User: The target is the bacterial toxin RelG: MAQTPYHVKIAPAAQRHIRALPAKNQKTIIKLIEALAINPRPPGVTKIEGMTGLYSEDVNHHRLIYKVEEQEVLLLMVK
The starting design is a nanobody: QVKLQESGGGLVQPGESLTLSCAVSVRLDNFLRQGWYRQAPGKQREMVASIILFFLIEYLDSVKGRFTVSRDNTKNTVKLQMNSLKPEDTAIYYCNASRPGNGGWEDYWGQGTQVTVSS

Modelled complex:
């Protein structure tokens, strides 16, 4: 069954967080965001209780906080 | 069906400017990357300017400070402002947009527009 990719949006705070990263780390985060567009609920992702569609994903000492609704992924933060 | 159409190429003298424009048939926010590549005769196609994730911009080192890429989401256009043109900028310039698809990355290309800078 083919999956339709999700539409990606990046909140202003997340944009600032990504801009502040070294270029090597930016490339890693870009690849992760692109992968979330294909599958926003990868194995091992943490669902954040108390809010529908809120998830946390850890990669290489960074944490992405994002929201998934229908066919949209909204990246809220990069820690 | 995604279609990309370039315009604005031509013949100019060294030091002059050109603005390339790319009309995209769907909303630009459908793509995670969009920008410009170029190919000179006998050379490989190379990235010139790229907009990534709506806000990050990368340039080929040799065009930094001279070229500026931008987009207009209202008009679904991607533009390349080329200033201080040099003979080595002579190439066919291609608009590109890409996104994840069901079978991997989907890349869409225009037909190209010729830019010639006389020596």
């Amino acid at each position: 069954m083919a999956q339709t990719p999700y539409h990606v949006k990046i909140a202003p705070a997340a944009q600032r967080h990504i801009r502040a990263l070294p270029a090597k780390n930016q490339k890693t985060i870009i690849k992760l965001i692109e992968a979330l567009a294909i599958n926003p609920r990868p194995p091992g992702v943490t669902k954040i209780e108390g809010m529908t569609g809120l998830y946390s994903e850890d990669v290489n000492h960074h944490r992405l906080i994002y929201k998934v609704e229908e066919q949209e992924v909204l990246l809220l933060m990069v820690k | 069906q995604v279609k990309l159409q370039e315009s604005g190429g031509g013949l100019v003298q060294p030091g002059e400017s050109l603005t390339l424009s790319c009309a995209v048939s769907v909303r630009l926010d459908n793509f995670l990357r969009q920008g410009w590549y170029r190919q000179a005769p006998g050379k490989q196609r190379e990235m010139v300017a790229s907009i990534i994730l709506f806000f990050l911009i990368e340039y080929l080192d040799s065009v930094k400070g001279r070229f500026t890429v931008s987009r207009d989401n209202t008009k679904n256009t991607v533009k390349l402002q080329m200033n201080s043109l040099k003979p080595e900028d002579t190439a066919i310039y291609y608009c590109n947009a890409s996104r994840p698809g069901n079978g991997g990355w989907e890349d869409y290309w225009g037909q190209g527009t010729q830019v010639t800078v006389s020596s």
How does it sit on the toxin?

Reply: With each chain numbered sequentially, not by an antibody scheme, the binder's CDR2 residues I52 to L56 cover a largely hydrophobic patch formed by target strand residues V8 and I10 and helical residues Q15, I18, R19, I30 and I33. In CDR1, L32 meets target V8 and E34, and R33 forms a salt bridge with E34. CDR3 reaches target A2, E34 and I38. The structures, and every verdict on binding, come from calculation rather than measurement.

User: Compare each mutant with the incumbent, the best design so far. What do the binder replacements F55V and W105Y do together?

Reply: F55 lies against target I10, Q15, I18 and R19, and W105 against target E34. Predicted affinity is far lower, and no reliable binding mode emerges. Valine may leave the ring's space unfilled, but this pair cannot separate the two effects.

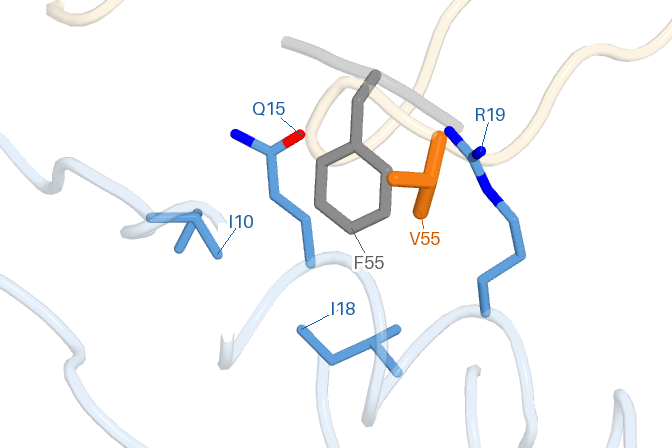
F55V beside target I10, Q15, I18 and R19, with the old side chain gray, the new one orange and target residues blue. Each close-up shows one of several predicted models, with close polar atoms joined by dashes; the text goes by what most predictions agree on, which may be fewer bonds.

User: What about F55Y alone?

Reply: This adds a hydroxyl to the ring that touches target I10 and I18. It is predicted to weaken binding greatly, and the binder's placement becomes uncertain. Burying a polar group beside those isoleucines is probably costly.

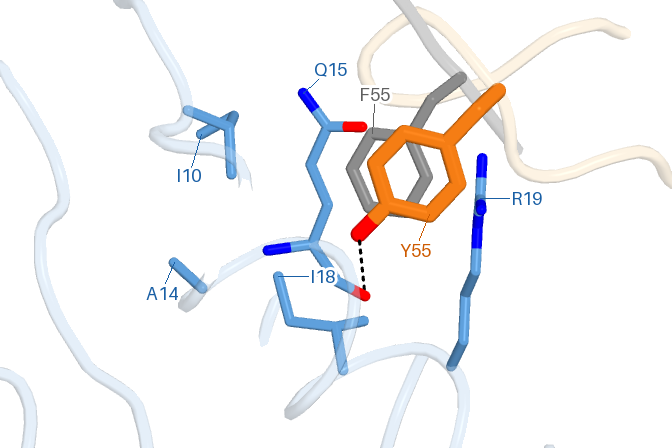
F55Y with target I10, A14, Q15, I18 and R19.

User: And G101N, in CDR3?

Reply: G101 only grazes target P5. Predicted affinity is essentially unchanged. Asparagine rests more fully on P5 while binder N102 loses target A2, perhaps an even trade. The starting design remains the incumbent.

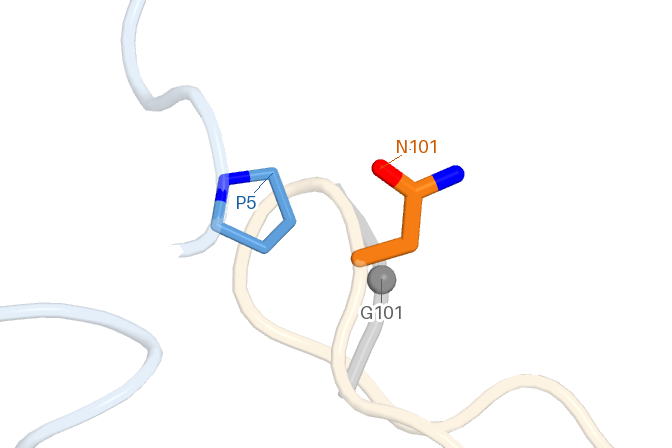
G101N next to target P5.

User: How does W105R fare?

Reply: The tryptophan leans on target E34. Replacing it is predicted to boost binding, and this mutant becomes the incumbent. Arginine finds no lasting partner, though binder P100 gains E34 and N102 loses target A2. A positive charge may suit the acidic neighborhood even without a salt bridge.

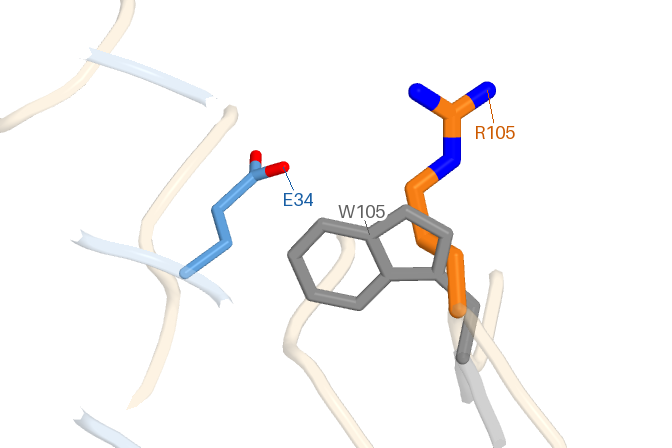
W105R near target E34.

User: What happens with I57E?

Reply: I57 is in CDR2 but has no stable contact with RelG. The calculation rates the mutant about level, so it is not kept. Glutamate also stays clear of the target, which may explain the tolerance, although binder D29 loses contact with target H7.

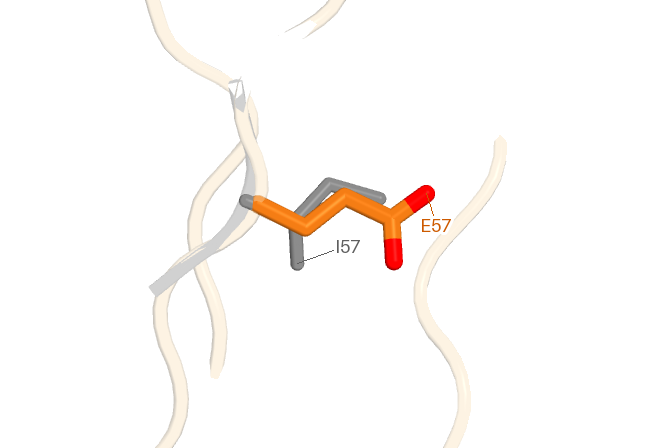
I57E, with no target residue close enough to draw.

User: And D29R with S98A?

Reply: In the incumbent, D29 touches target H7, while S98 has no regular partner. The pair is favored by the calculation, and both replacements carry forward. R29 keeps the H7 contact and adds a hydrogen bond; A98 stays unengaged. Binder N30 also hydrogen-bonds to H7, and F55 gains a backbone hydrogen bond with target R19, though F54 loses target I10. Better polar pairing at H7 is a plausible cause, but neither replacement is tested alone.

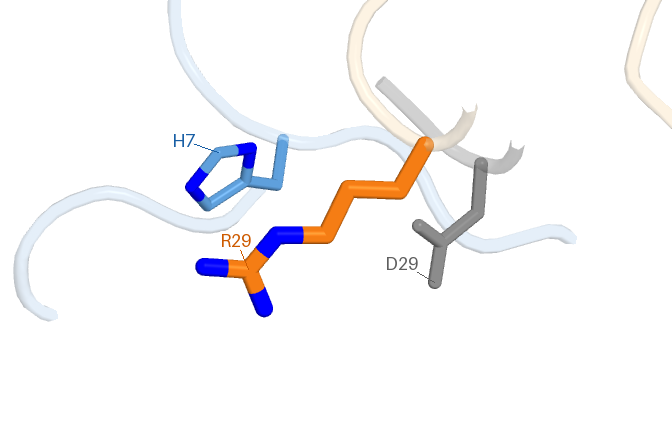
D29R beside target H7.

User: What does I52Y do?

Reply: I52 sits against target I30. The mutant is expected to be a stronger binder and becomes the incumbent. Tyrosine spans target K27 as well as I30, so its ring probably covers more of the helix. Binder L56 moves from target I30 to Q26, P100 gains target A37, and N102 hydrogen-bonds to the backbone of target Q3. The F55 backbone hydrogen bond disappears.

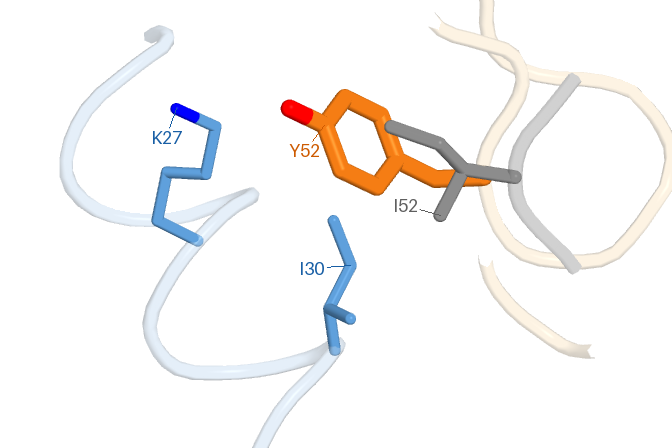
I52Y with target K27 and I30.

User: How about L32K, in CDR1?

Reply: L32 nestles against target V8 and E34. Lysine is predicted to diminish binding sharply, leaving no trustworthy arrangement of the complex. Although E34 offers an opposite charge, the space beside V8 seems to need a nonpolar group.

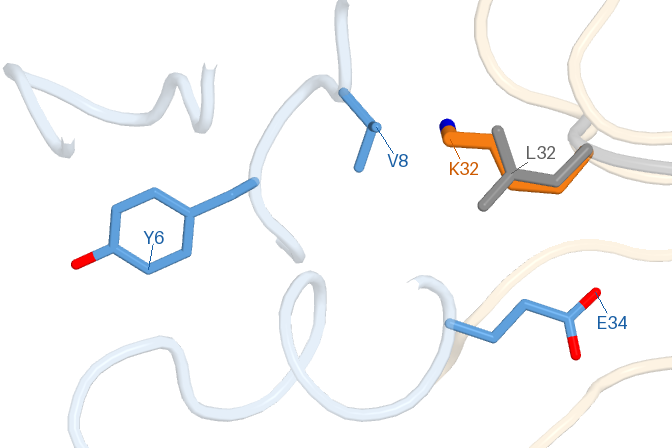
L32K among target Y6, V8 and E34.

User: And F55W?

Reply: F55 still contacts target I10, Q15, I18 and R19. The calculation strongly disfavors tryptophan. It retains the helical contacts but loses I10, which binder L53 picks up. The larger ring may be unable to settle between strand and helix.

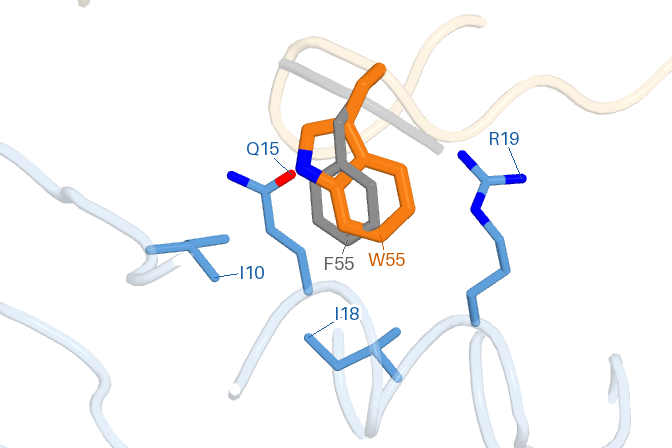
F55W with target I10, Q15, I18 and R19.

User: What if L53P and F55P come together?

Reply: L53 touches target I30 and I33, and F55 occupies its site between target I10 and the helix. This is expected to be a much weaker binder. The nanobody shifts: P53 meets I10, and P55 only brushes target R19 and Q26. Binder F54 gains target I18 and R19, L32 trades target V8 for I33, and R29 loses target H7. The prolines likely reshape the loop while removing hydrophobic bulk.

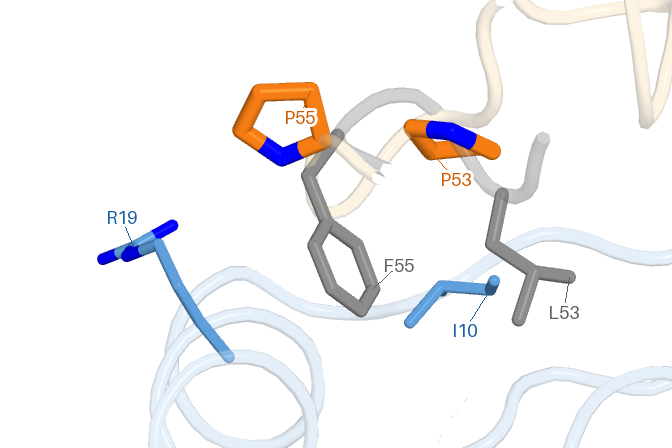
L53P and F55P near target I10 and R19, with the old binder laid onto the new pose.

User: And F55W combined with N102L?

Reply: F55 has the same partners, including target I10, while N102 touches target Q3 and hydrogen-bonds to its backbone. Predicted affinity is much lower. Leucine contacts target Q3 and I38 without that bond, and W55 again cedes I10 to binder L53. F55W alone causes a large drop, so the effect of N102L is unclear.

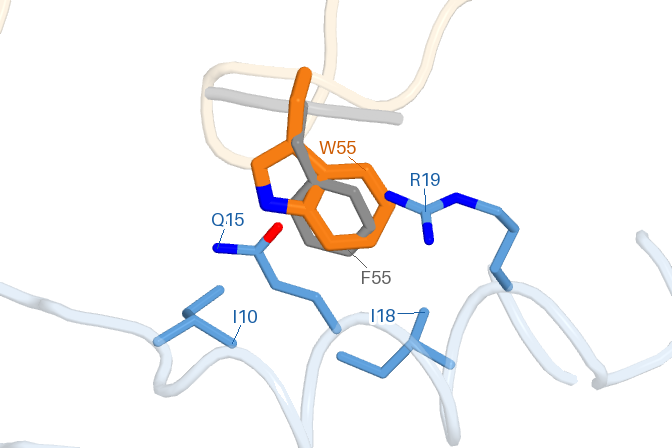
F55W in this mutant, with target I10, Q15, I18 and R19.

User: What does L56T change?

Reply: L56 rests on target Q26. Threonine is predicted to weaken binding substantially. It still touches Q26, but binder Y52 loses target K27. Leucine may help seat the tyrosine, though these contacts only partly explain so large an effect.

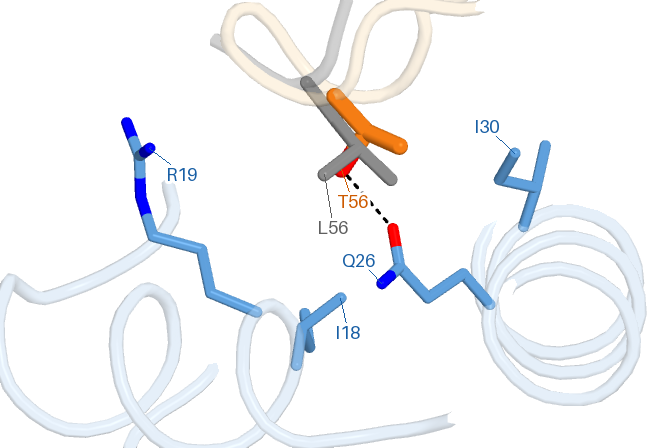
L56T with target I18, R19, Q26 and I30.

User: How about N30H with Y52V?

Reply: N30 skims target P5 through V8, and Y52 covers target K27 and I30. The mutant is disfavored by the calculation. Histidine touches target P5 and H7 and hydrogen-bonds to the P5 backbone, while valine reaches only I30. Binder E58 loses the salt bridge it makes with K27 in the incumbent, and L56 slips from target Q26 to I30. Releasing K27 may outweigh the histidine's gains, though the effects are not separated.

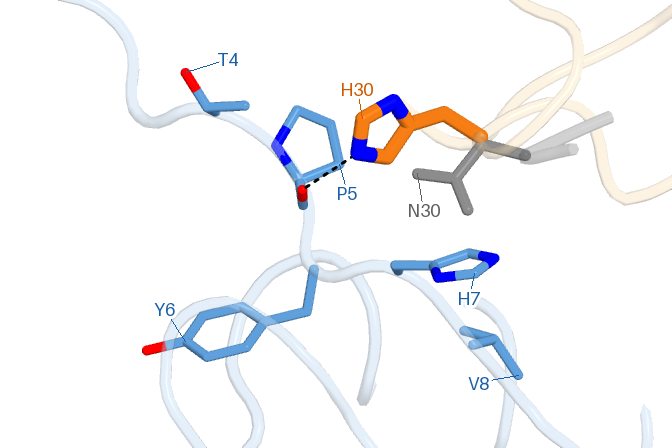
N30H alongside target T4, P5, Y6, H7 and V8.

User: And L56Y?

Reply: The leucine's partner is target Q26. With tyrosine, predicted affinity is far lower. The ring touches target R19, Q26 and I30 and hydrogen-bonds to Q26. Yet binder L32 loses target V8, P100 loses target E34, and F55 exchanges R19 for I30. The extra bulk appears to win local contacts by unsettling the wider interface.

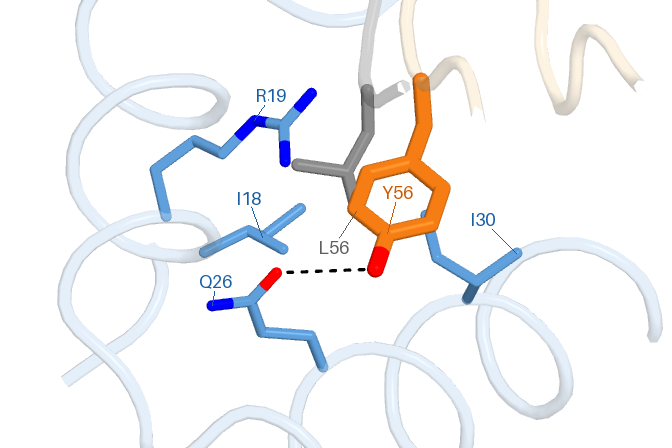
L56Y with target I18, R19, Q26 and I30.

User: What about Y52I plus F54E?

Reply: Y52 lies across target K27 and I30, whereas F54 has only a glancing contact with target V8. The pair is predicted to diminish binding greatly. Isoleucine keeps only I30, and glutamate finds no stable partner. Binder E58 loses its salt bridge, L53 loses I30, and L56 moves from target Q26 to I30. Undoing I52Y probably contributes, and a charge near the hydrophobic strand may add to the cost.

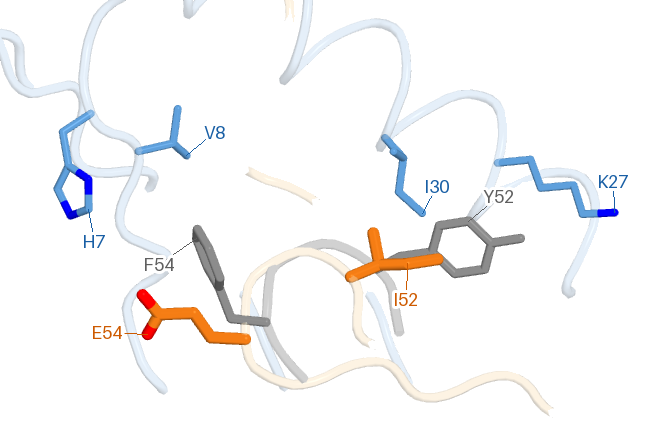
Y52I and F54E with target H7, V8, K27 and I30.

User: How does L32Y do?

Reply: L32 contacts target V8 and E34. Tyrosine is strongly disfavored by the calculation. It touches target V8 and A37 and hydrogen-bonds to the backbone of target Y6 and V8, but binder R29 and N102 lose their hydrogen bonds to target H7 and Q3. Together with L32K, this suggests a site suited to a compact, nonpolar side chain.

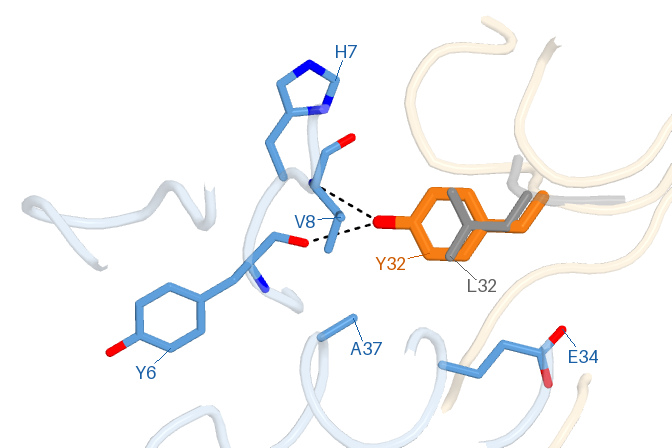
L32Y among target Y6, H7, V8, E34 and A37.

User: And L56F?

Reply: This again replaces the leucine lying on target Q26. A far weaker binder is expected. Phenylalanine reaches target Q26 and I30, but binder R29 leaves target H7 and P100 swaps target E34 for P5. Since threonine and both rings fare poorly, leucine's size and shape seem to matter.

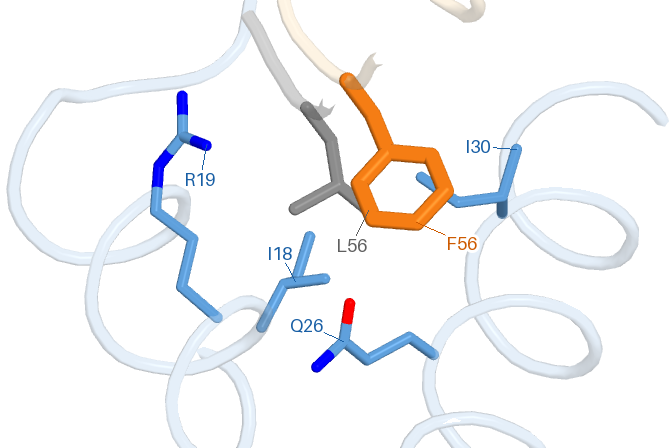
L56F with target I18, R19, Q26 and I30.

User: What do L32Y and L53M do together?

Reply: L32 meets target V8 and E34, and L53 meets target I30 and I33. Predicted affinity is much lower, and the complex is too uncertain to assign contacts. L32Y alone could account for that, so little is learned about methionine.

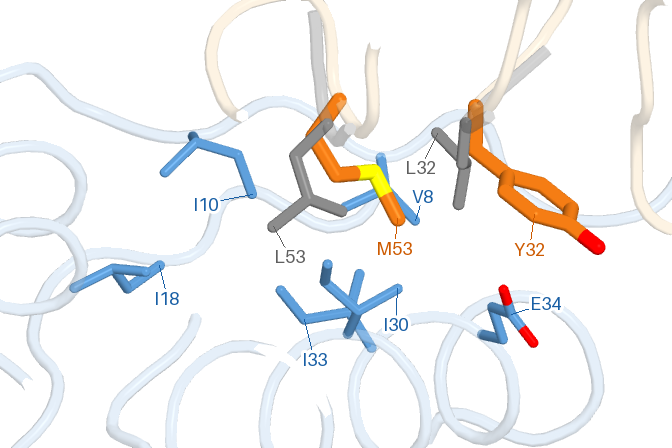
L32Y and L53M with target V8, I10, I18, I30, I33 and E34.

User: And F55Q?

Reply: The phenyl ring touches target I10, Q15, I18 and R19. Glutamine is predicted to weaken binding severely, with no dependable placement of the binder. A flexible polar amide is probably a poor substitute for a flat hydrophobic ring.

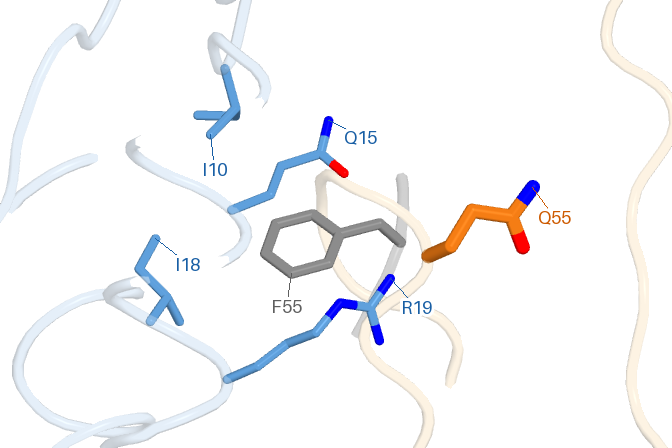
F55Q laid onto the earlier design's pose, with target I10, Q15, I18 and R19.

User: Which design comes out best?

Reply: The incumbent carrying D29R, I52Y, S98A and W105R, with a confidently modelled interface and far higher predicted affinity than the start: QVKLQESGGGLVQPGESLTLSCAVSVRLRNFLRQGWYRQAPGKQREMVASIYLFFLIEYLDSVKGRFTVSRDNTKNTVKLQMNSLKPEDTAIYYCNAARPGNGGREDYWGQGTQVTVSS

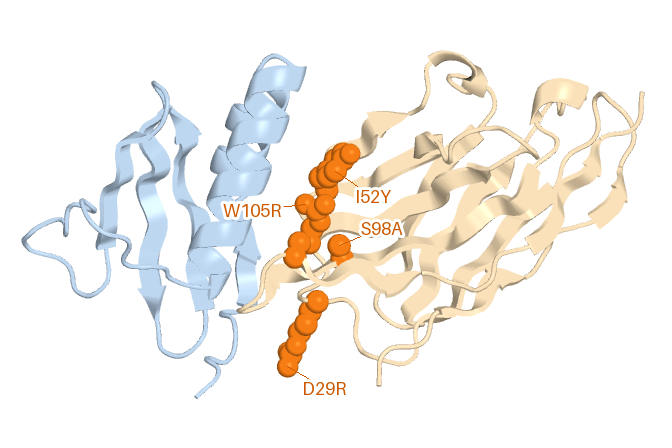
The final complex, with RelG pale blue, the binder pale orange and side chains that differ from the start as orange spheres.

User: What does RelG want from a binder?

Reply: The predictions favor a closely fitted hydrophobic center. Binder position 55 prefers phenylalanine against target I10, Q15, I18 and R19. Leucine suits position 32, by target V8 and E34, and position 56, by target Q26. Tyrosine at 52 covers target K27 and I30. Binder L53 adds hydrophobic contact with target I30 and I33, though it is never varied alone.

Around that center, the favored design makes polar links: binder R29 to target H7, R33 to target E34, E58 to target K27, and N102 to the backbone of target Q3. Binder P100 rests on the helix at target E34, A37 and I38, and arginine is preferred to tryptophan at 105.

The predictions argue against polar or larger side chains at 55, lysine or tyrosine at 32, threonine or aromatic rings at 56, and paired prolines in CDR2. They also caution against gaining a local contact at the expense of established ones elsewhere.